The target was an Immunity protein 40 domain-containing protein from Streptococcus.

Target sequence: MNSTYINILDKGINLSEIGIHNYAYSWECIGEILDEIKSSKLIILGGDVYISDDAELILTLDNWYYNLKKSPLDYSQSLDRAREYIYNYIEQNDRDCYFSFVLESF

Starting nanobody, numbered sequentially along the chain: EVQLVESGGRLVRTGGSLRLSCAASGSTSSIIQSGWFRQAPGKEREVVALIRFSGGRTVHADFVKGRFTISRDNAKNTVYLQMNSLKPEDTAVYYCAAGSVGPMEHYWGQGTQVTVSS

Predicted complex (target, then binder):
């Protein structure tokens, strides 16, 4: 599988400095990012959580995934899964959180 | 594939010290970061400390700063948590975790119990 790695709305922080080929998005703009994913008809296979410490992103080792069902419901269900995970994570943490996405298109 | 085995958890008195170890085996060359997490009964699992292998950068949760220190022995593929000035609220199962370059690739140990008595 070849995941799509794009800088959604040009709001992502490039993770290449820590050896990761992706972008991470602040909790502050995450609603806008999820809306753009929805309108772009992308499936969210999962993602990783980062925190900011001294102006540097640190991988937290927390993540989520969506079990692909290979049906049209994957668009809405993967979005719902991601939204649930991310907002629960934000509620439970007092750190400046960032989220990356593994995206797929049909 | 990576296996993580924690050790060192035991009963200690308030004010005591304890060192946890996390030994990694298997395909460890892709691991870029490790961490310690804990979960007390009836609570959500929470991050205690993280260490990035490149550069040795560490992050500690505010509730353990000045008391706990994460470190790594690269030659032994082992990550440590030195816990000093232990308090009853530090009682929890402590988990070791590791992340690789691959997206969503995380590995977890089975946990080691730390109990701090008054």
């Amino acid at each position: 599988m070849n995941s799509t790695y794009i800088n959604i709305l040009d709001k992502g922080i490039n993770l290449s400095e820590i050896g990761i080929h992706n972008y991470a998005y602040s909790w502050e703009c995450i609603g806008e990012i999820l809306d753009e994913i929805k309108s772009s008809k992308l499936i969210i296979l999962g993602g990783d959580v980062y925190i900011s410490d001294d102006a540097e992103l640190i991988l937290t080792l927390d993540n989520w995934y969506y079990n692909l069902k290979k049906s049209p419901l994957d668009y809405s269900q993967s979005l719902d899964r991601a939204r649930e995970y991310i907002y629960n994570y934000i509620e439970q943490n007092d750190r400046d959180c960032y989220f990356s996405f593994v995206l797929e298109s049909f | 594939e990576v296996q993580l085995v924690e050790s060192g958890g035991r009963l200690v008195r308030t004010g005591g010290s304890l060192r946890l170890s996390c030994a990694a085996s298997g395909s460890t060359s892709s691991i870029i970061q490790s961490g310690w997490f804990r979960q007390a009964p009836g609570k959500e699992r929470e991050v205690v400390a993280l260490i990035r292998f490149s550069g040795g950068r560490t992050v500690h949760a505010d509730f353990v700063k000045g008391r706990f220190t994460i470190s790594r022995d690269n030659a032994k593929n082992t990550v440590y948590l030195q816990m000093n000035s232990l308090k009853p609220e530090d009682t929890a199962v402590y988990y070791c975790a590791a992340g690789s370059v691959g997206p969503m690739e995380h590995y977890w140990g089975q946990g080691t119990q730390v109990t701090v008595s008054s």

Every structure and binding outcome here was inferred by computation, and none was measured.

## Design 1: Gly99Thr

We begin in the nanobody's CDR3, where Gly99Thr was predicted to bind worse than the starting sequence, our first reference. Neither could be placed reliably on the target, so no contacts explained the difference.

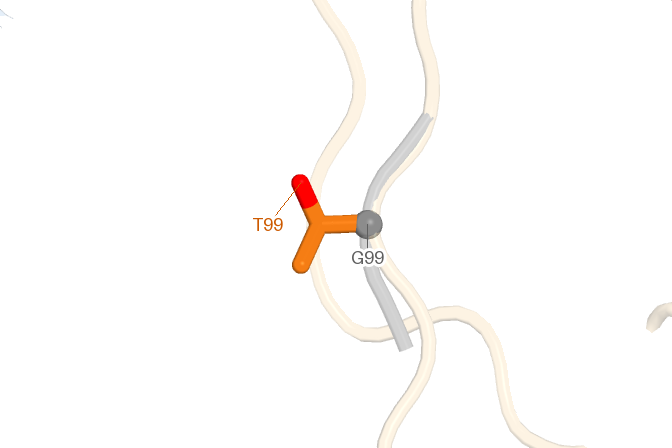
Gly99Thr, with the old binder laid onto the new pose, the old residue gray and the new orange; target residues, blue in close-ups, were too distant to draw. Dashes in these pictures mark polar contacts in a single prediction; the text goes by what most predictions agree on, which may be fewer bonds.

## Design 2: His106Asn

Further along CDR3, His106Asn also underperformed in silico. Again there was no trustworthy pose to tell us why, and the starting sequence remained the reference.

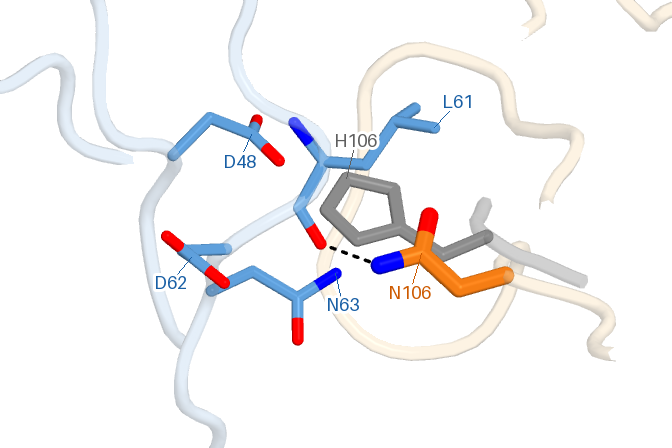
His106Asn beside target Asp48, Leu61, Asp62 and Asn63.

## Design 3: His106Arg

At the same position, His106Arg made the modelled interaction stronger. A defined pose emerged, with the arginine forming a salt bridge to target Asp48 and lying against Leu59 and Leu61. Its reach and positive charge probably supplied what histidine and asparagine could not. This design became the reference.

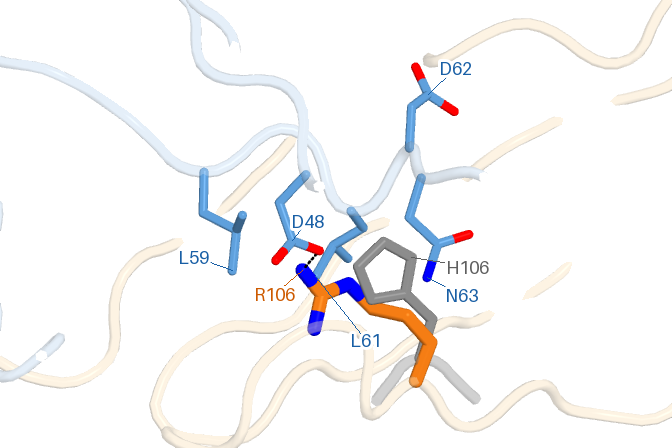
His106Arg with target Asp48, Leu59, Leu61, Asp62 and Asn63.

## Design 4: Gln33Thr

In CDR1, Gln33Thr was predicted to bind far better. Glutamine had touched target Leu59 and hydrogen-bonded to its backbone; threonine kept both interactions and added contact with Leu61. Binder Arg52 gained a salt bridge to target Glu17, and binder Ile32 met target Leu59, although some CDR2 contacts were lost.

Making the same hydrogen bond with a shorter side chain may have allowed a closer fit. Thr33 joined Arg106 in the reference.

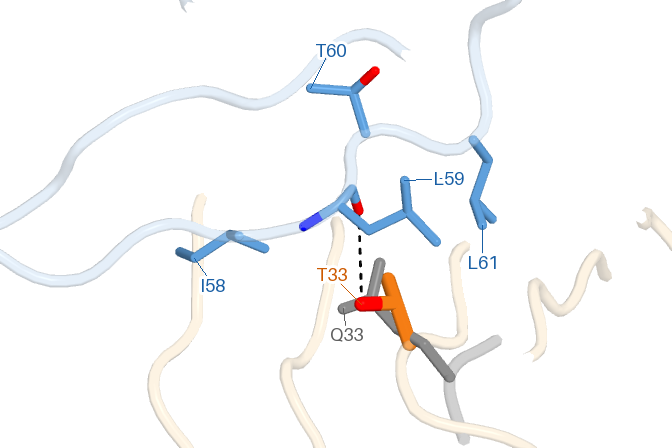
Gln33Thr against target Ile58, Leu59, Thr60 and Leu61.

## Design 5: Thr33Ala and Arg57Glu

With Thr33Ala in CDR1 and Arg57Glu in CDR2, predicted binding was far weaker, and no reliable pose remained. In the reference, Arg57 formed salt bridges with target Asp53, Asp54 and Glu56, an acidic patch likely to repel glutamate. Alanine, meanwhile, lacked threonine's hydroxyl. Either substitution could have been responsible.

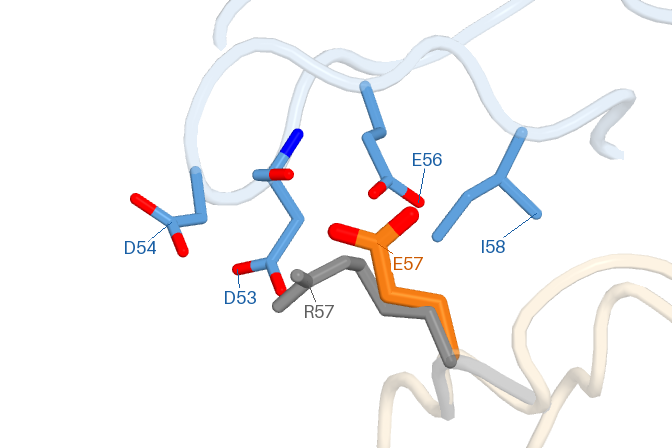
Arg57Glu, laid onto the reference pose, near target Asp53, Asp54, Glu56 and Ile58.

## Design 6: Thr33Ile

Thr33Ile alone underperformed by a wide margin in silico. Isoleucine touched target Leu59, Thr60 and Leu61 but made no hydrogen bond to the Leu59 backbone. The nanobody shifted, and its Arg52 lost the salt bridge to target Glu17. Threonine and isoleucine branch alike, so this position seemed to need a hydrogen-bonding group as well as a compact shape.

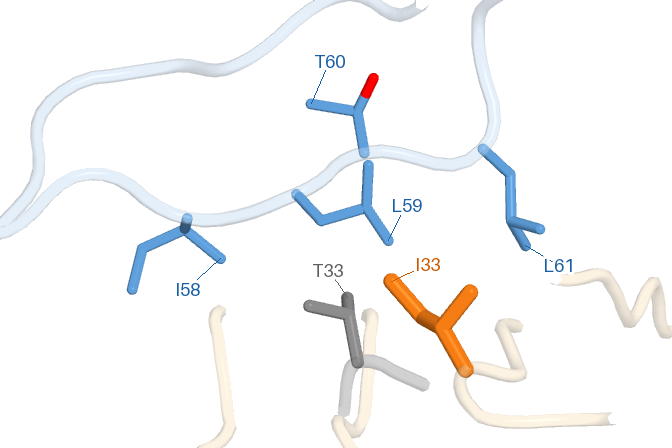
Thr33Ile alongside target Ile58, Leu59, Thr60 and Leu61.

## Design 7: Arg52Ile

Back in CDR2, the modelled interaction got weaker with Arg52Ile. Arginine had paired with target Glu17 and Glu56, hydrogen-bonded to the Leu57 backbone and rested on Ile58. Isoleucine kept only the Ile58 contact, suggesting that hydrophobic packing could not replace the polar interactions.

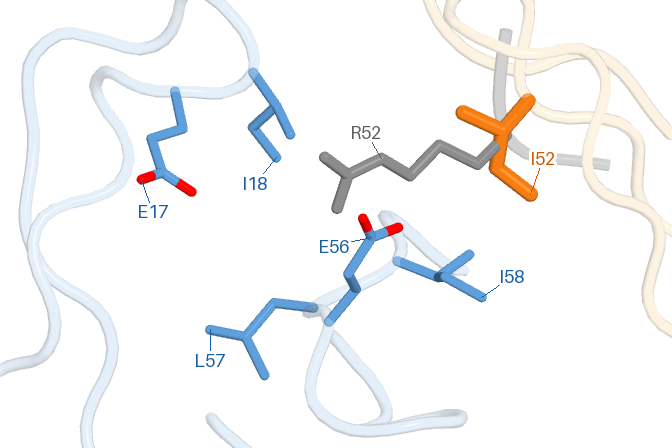
Arg52Ile among target Glu17, Ile18, Glu56, Leu57 and Ile58.

## Design 8: Arg106Phe

Arg106Phe was predicted to bind much worse, and its placement on the target became uncertain. The reference arginine bridged to target Asp48 and hydrogen-bonded to the backbones of Leu61 and Asp62. A phenyl ring could do neither, which probably outweighed any packing it offered the nearby leucines.

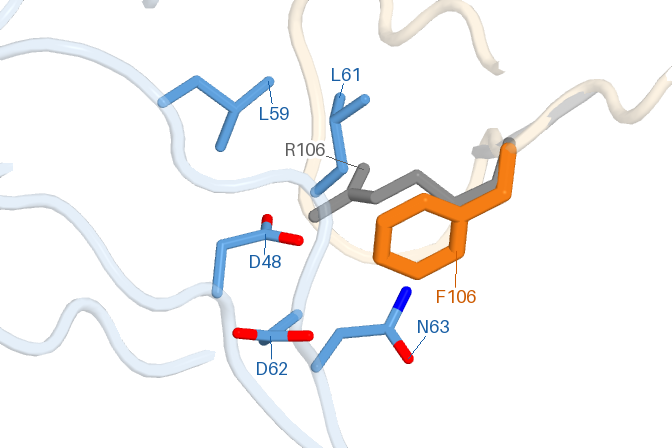
Arg106Phe, superimposed on the reference pose, with target Asp48, Leu59, Leu61, Asp62 and Asn63.

## Design 9: Ser34Tyr and Arg57Tyr

Next came Ser34Tyr in CDR1 with Arg57Tyr in CDR2, and the modelled interaction got much weaker. Ser34 had only grazed target Leu61, and its replacement found no lasting partner. Tyr57 hydrogen-bonded to the backbones of target Asp53 and Glu56 but gave up arginine's salt bridges. Lost charge was a plausible cause, though this pair alone could not establish it.

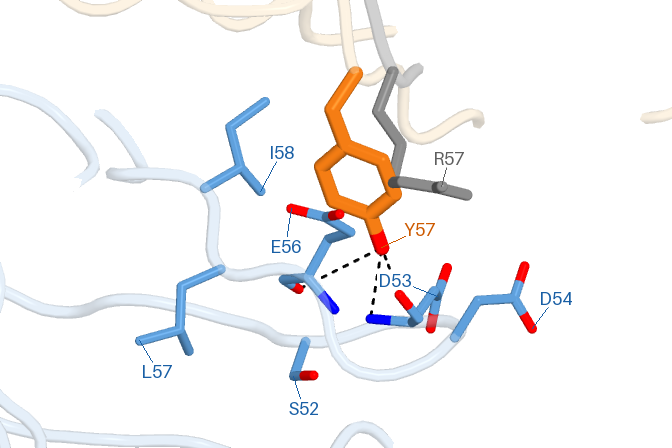
Arg57Tyr near target Asp53, Asp54, Glu56, Leu57 and Ile58.

## Design 10: Val59Trp and Arg106Ser

Combining Val59Trp in CDR2 with Arg106Ser in CDR3 left predicted binding far weaker. Tryptophan touched target Ile51 and Asp53, just as valine had. Serine merely brushed target Leu61 and Asn63, without arginine's salt bridge or backbone hydrogen bonds. That pointed toward position 106, although the tryptophan was never tested separately.

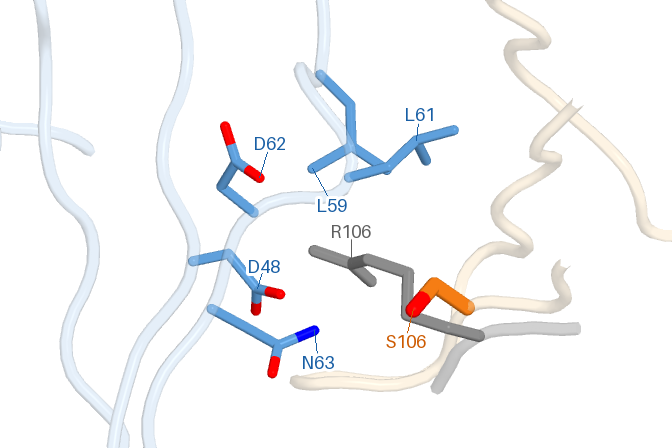
Arg106Ser with target Asp48, Leu59, Leu61, Asp62 and Asn63.

## Design 11: Leu50Tyr and Thr58Pro

The CDR2 pair Leu50Tyr and Thr58Pro underperformed the reference in silico. Tyrosine retained leucine's contacts with target Thr60 and Leu61 and added Ile51, while proline lost threonine's faint contact with target Asp53. Binder Arg52 also lost its bridge to target Glu17. Either the larger ring or the stiffer backbone might have disturbed the loop.

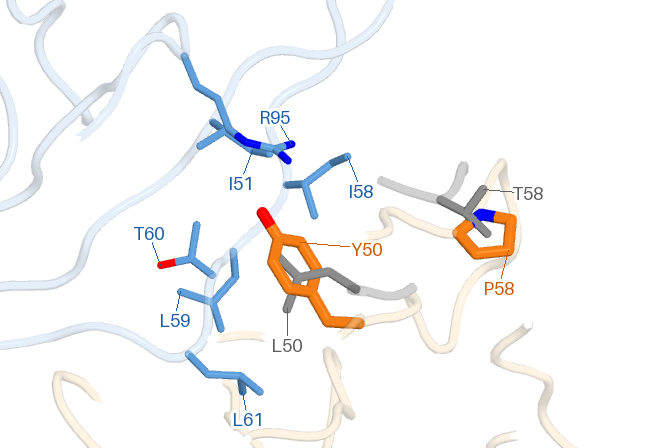
Leu50Tyr and Thr58Pro with target Ile51, Ile58, Leu59, Thr60, Leu61 and Arg95.

## Design 12: Arg57Asn

On its own, Arg57Asn was predicted to bind worse. Asparagine still lay against target Glu56 and Ile58, but it no longer reached Asp53 or Asp54 and formed no salt bridges. Polarity without charge appeared insufficient for this acidic patch.

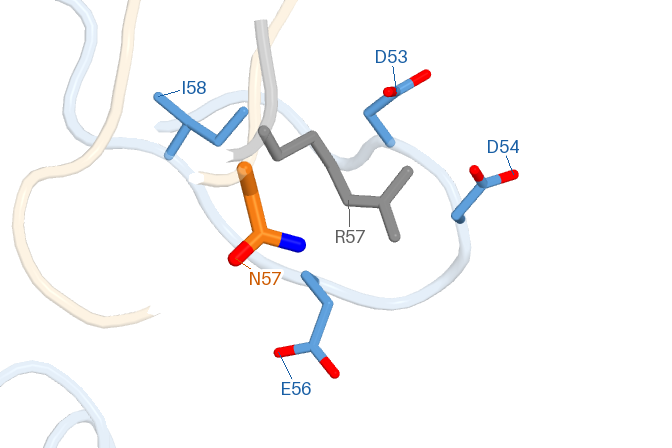
Arg57Asn facing target Asp53, Asp54, Glu56 and Ile58.

## Design 13: Arg57Tyr

Arg57Tyr, this time alone, made predicted binding much weaker. Tyrosine touched target Glu56 and Ile58 and hydrogen-bonded to the Asp53 backbone, but the salt bridges disappeared, as did the one between binder Arg52 and target Glu17. The ring may have unsettled its neighbors in addition to removing charge, which would explain a larger penalty than asparagine's.

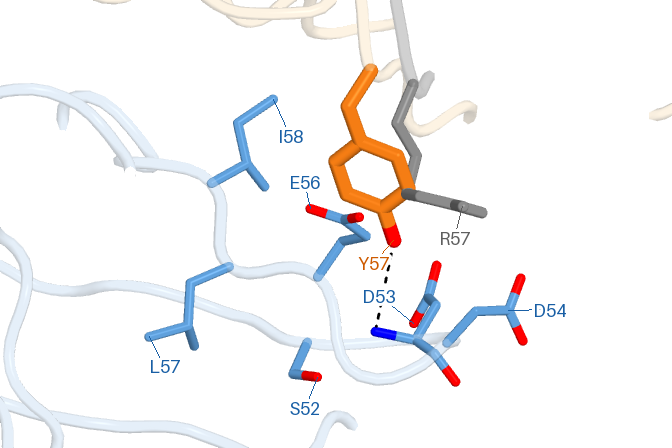
Arg57Tyr beside target Ser52, Asp53, Asp54, Glu56, Leu57 and Ile58.

## Design 14: Ala97Gly and Val101Thr

In CDR3, Ala97Gly with Val101Thr outperformed the reference, still Design 4, in silico. Position 97 only skimmed target Leu61 before and after. Valine had made glancing contact with the target loop from Ile18 to Ile20, whereas threonine settled against Gly19 and Ile20.

Elsewhere, binder Arg106 gained a hydrogen bond to the backbone of target Thr60, and target Leu61 traded contacts with binder Thr33 and Leu50 for binder Trp108. CDR3 may have seated more favorably, but we cannot credit either substitution alone. Both entered the reference.

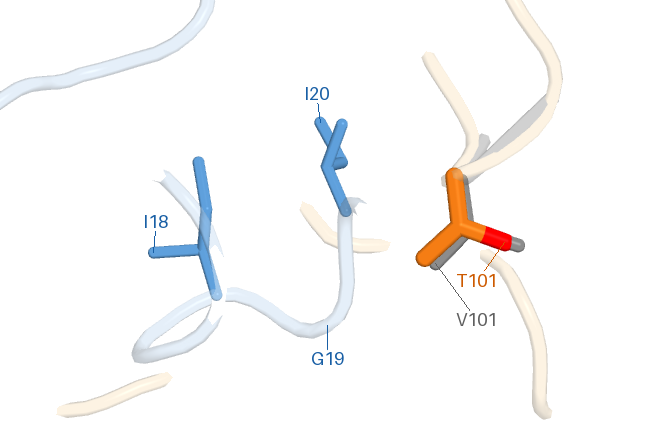
Val101Thr next to target Ile18, Gly19 and Ile20.

## Design 15: Ile32Tyr and Gly99Lys

Ile32Tyr in CDR1, together with Gly99Lys in CDR3, was predicted to bind far worse and gave no dependable pose. Ile32 had nestled among target Ile18, Ile20 and Leu59, while Gly99 lay just within reach of target Leu59 and Leu61. Either larger, more polar replacement could have crowded this hydrophobic surface.

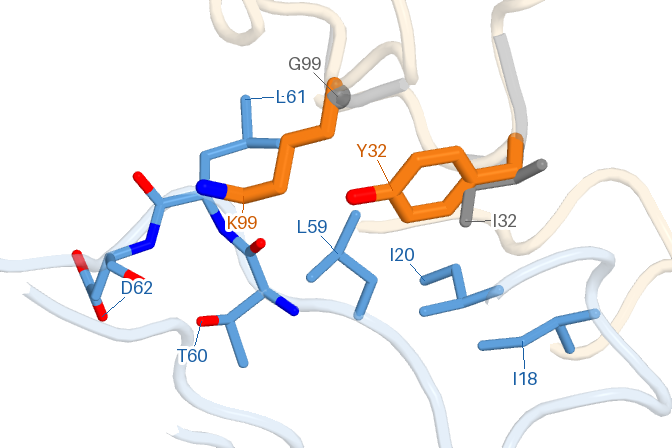
Ile32Tyr and Gly99Lys, laid onto the reference pose, near target Ile18, Ile20 and Leu59 through Asp62.

## Design 16: Leu50Asn and Met104Tyr

The modelled interaction got far weaker with Leu50Asn in CDR2 and Met104Tyr in CDR3, and the pose was unresolved. Leu50 had rested on target Thr60. Met104 had fitted against target Gly46, Gly47, Asn63, Tyr65 and Val102, with backbone hydrogen bonds to Asp48, Asn63 and Tyr65. A rigid ring may have fitted poorly where methionine could flex, though losing the leucine could also have mattered.

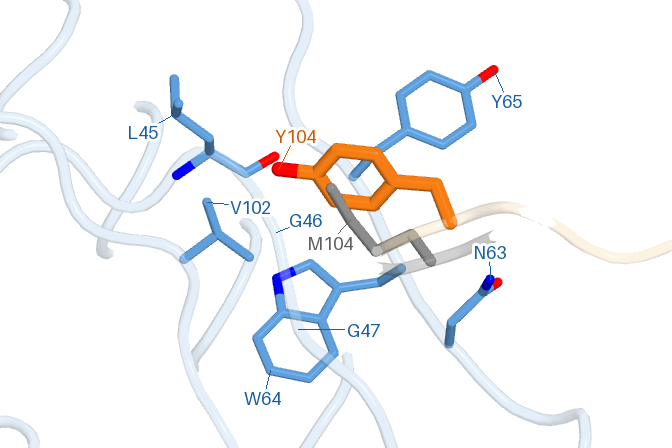
Met104Tyr among target Leu45, Gly46, Gly47, Asn63, Trp64, Tyr65 and Val102.

## What the predictions favored

Design 14 was the best overall. It carried Gln33Thr, Ala97Gly, Val101Thr and His106Arg, had a confidently modelled interface, and was predicted to bind far better than the start.

Final sequence: EVQLVESGGRLVRTGGSLRLSCAASGSTSSIITSGWFRQAPGKEREVVALIRFSGGRTVHADFVKGRFTISRDNAKNTVYLQMNSLKPEDTAVYYCGAGSTGPMERYWGQGTQVTVSS

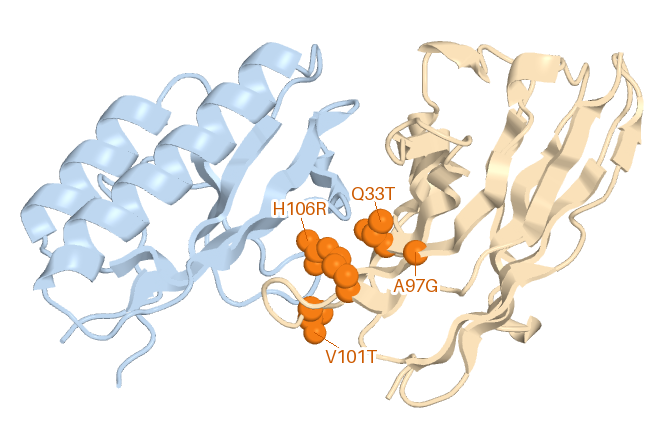
The final complex, with the target pale blue, the binder pale orange and side chains that differ from the start as orange spheres.

So what did this target want? The predictions favored long, positively charged side chains facing its acidic groups: binder Arg106 at target Asp48, binder Arg52 at target Glu56, and binder Arg57 at target Asp53, Asp54 and Glu56. They also favored a small hydrogen-bonding residue, binder Thr33, against the backbone of target Leu59.

Around these, binder Ile32, Leu50, Val59 and Met104 supplied nonpolar packing, and framework Phe37 and Trp108 covered target Leu61, though none was varied alone. Likewise, binder Gly97 and Thr101 were favored only as a pair.

The predictions argued against replacing those arginines with neutral residues, or putting a purely hydrophobic or longer side chain at binder position 33. More tentatively, they disfavored negative charge at position 57, anything larger than glycine at 99, and bulky rings at 32, 50 and 104.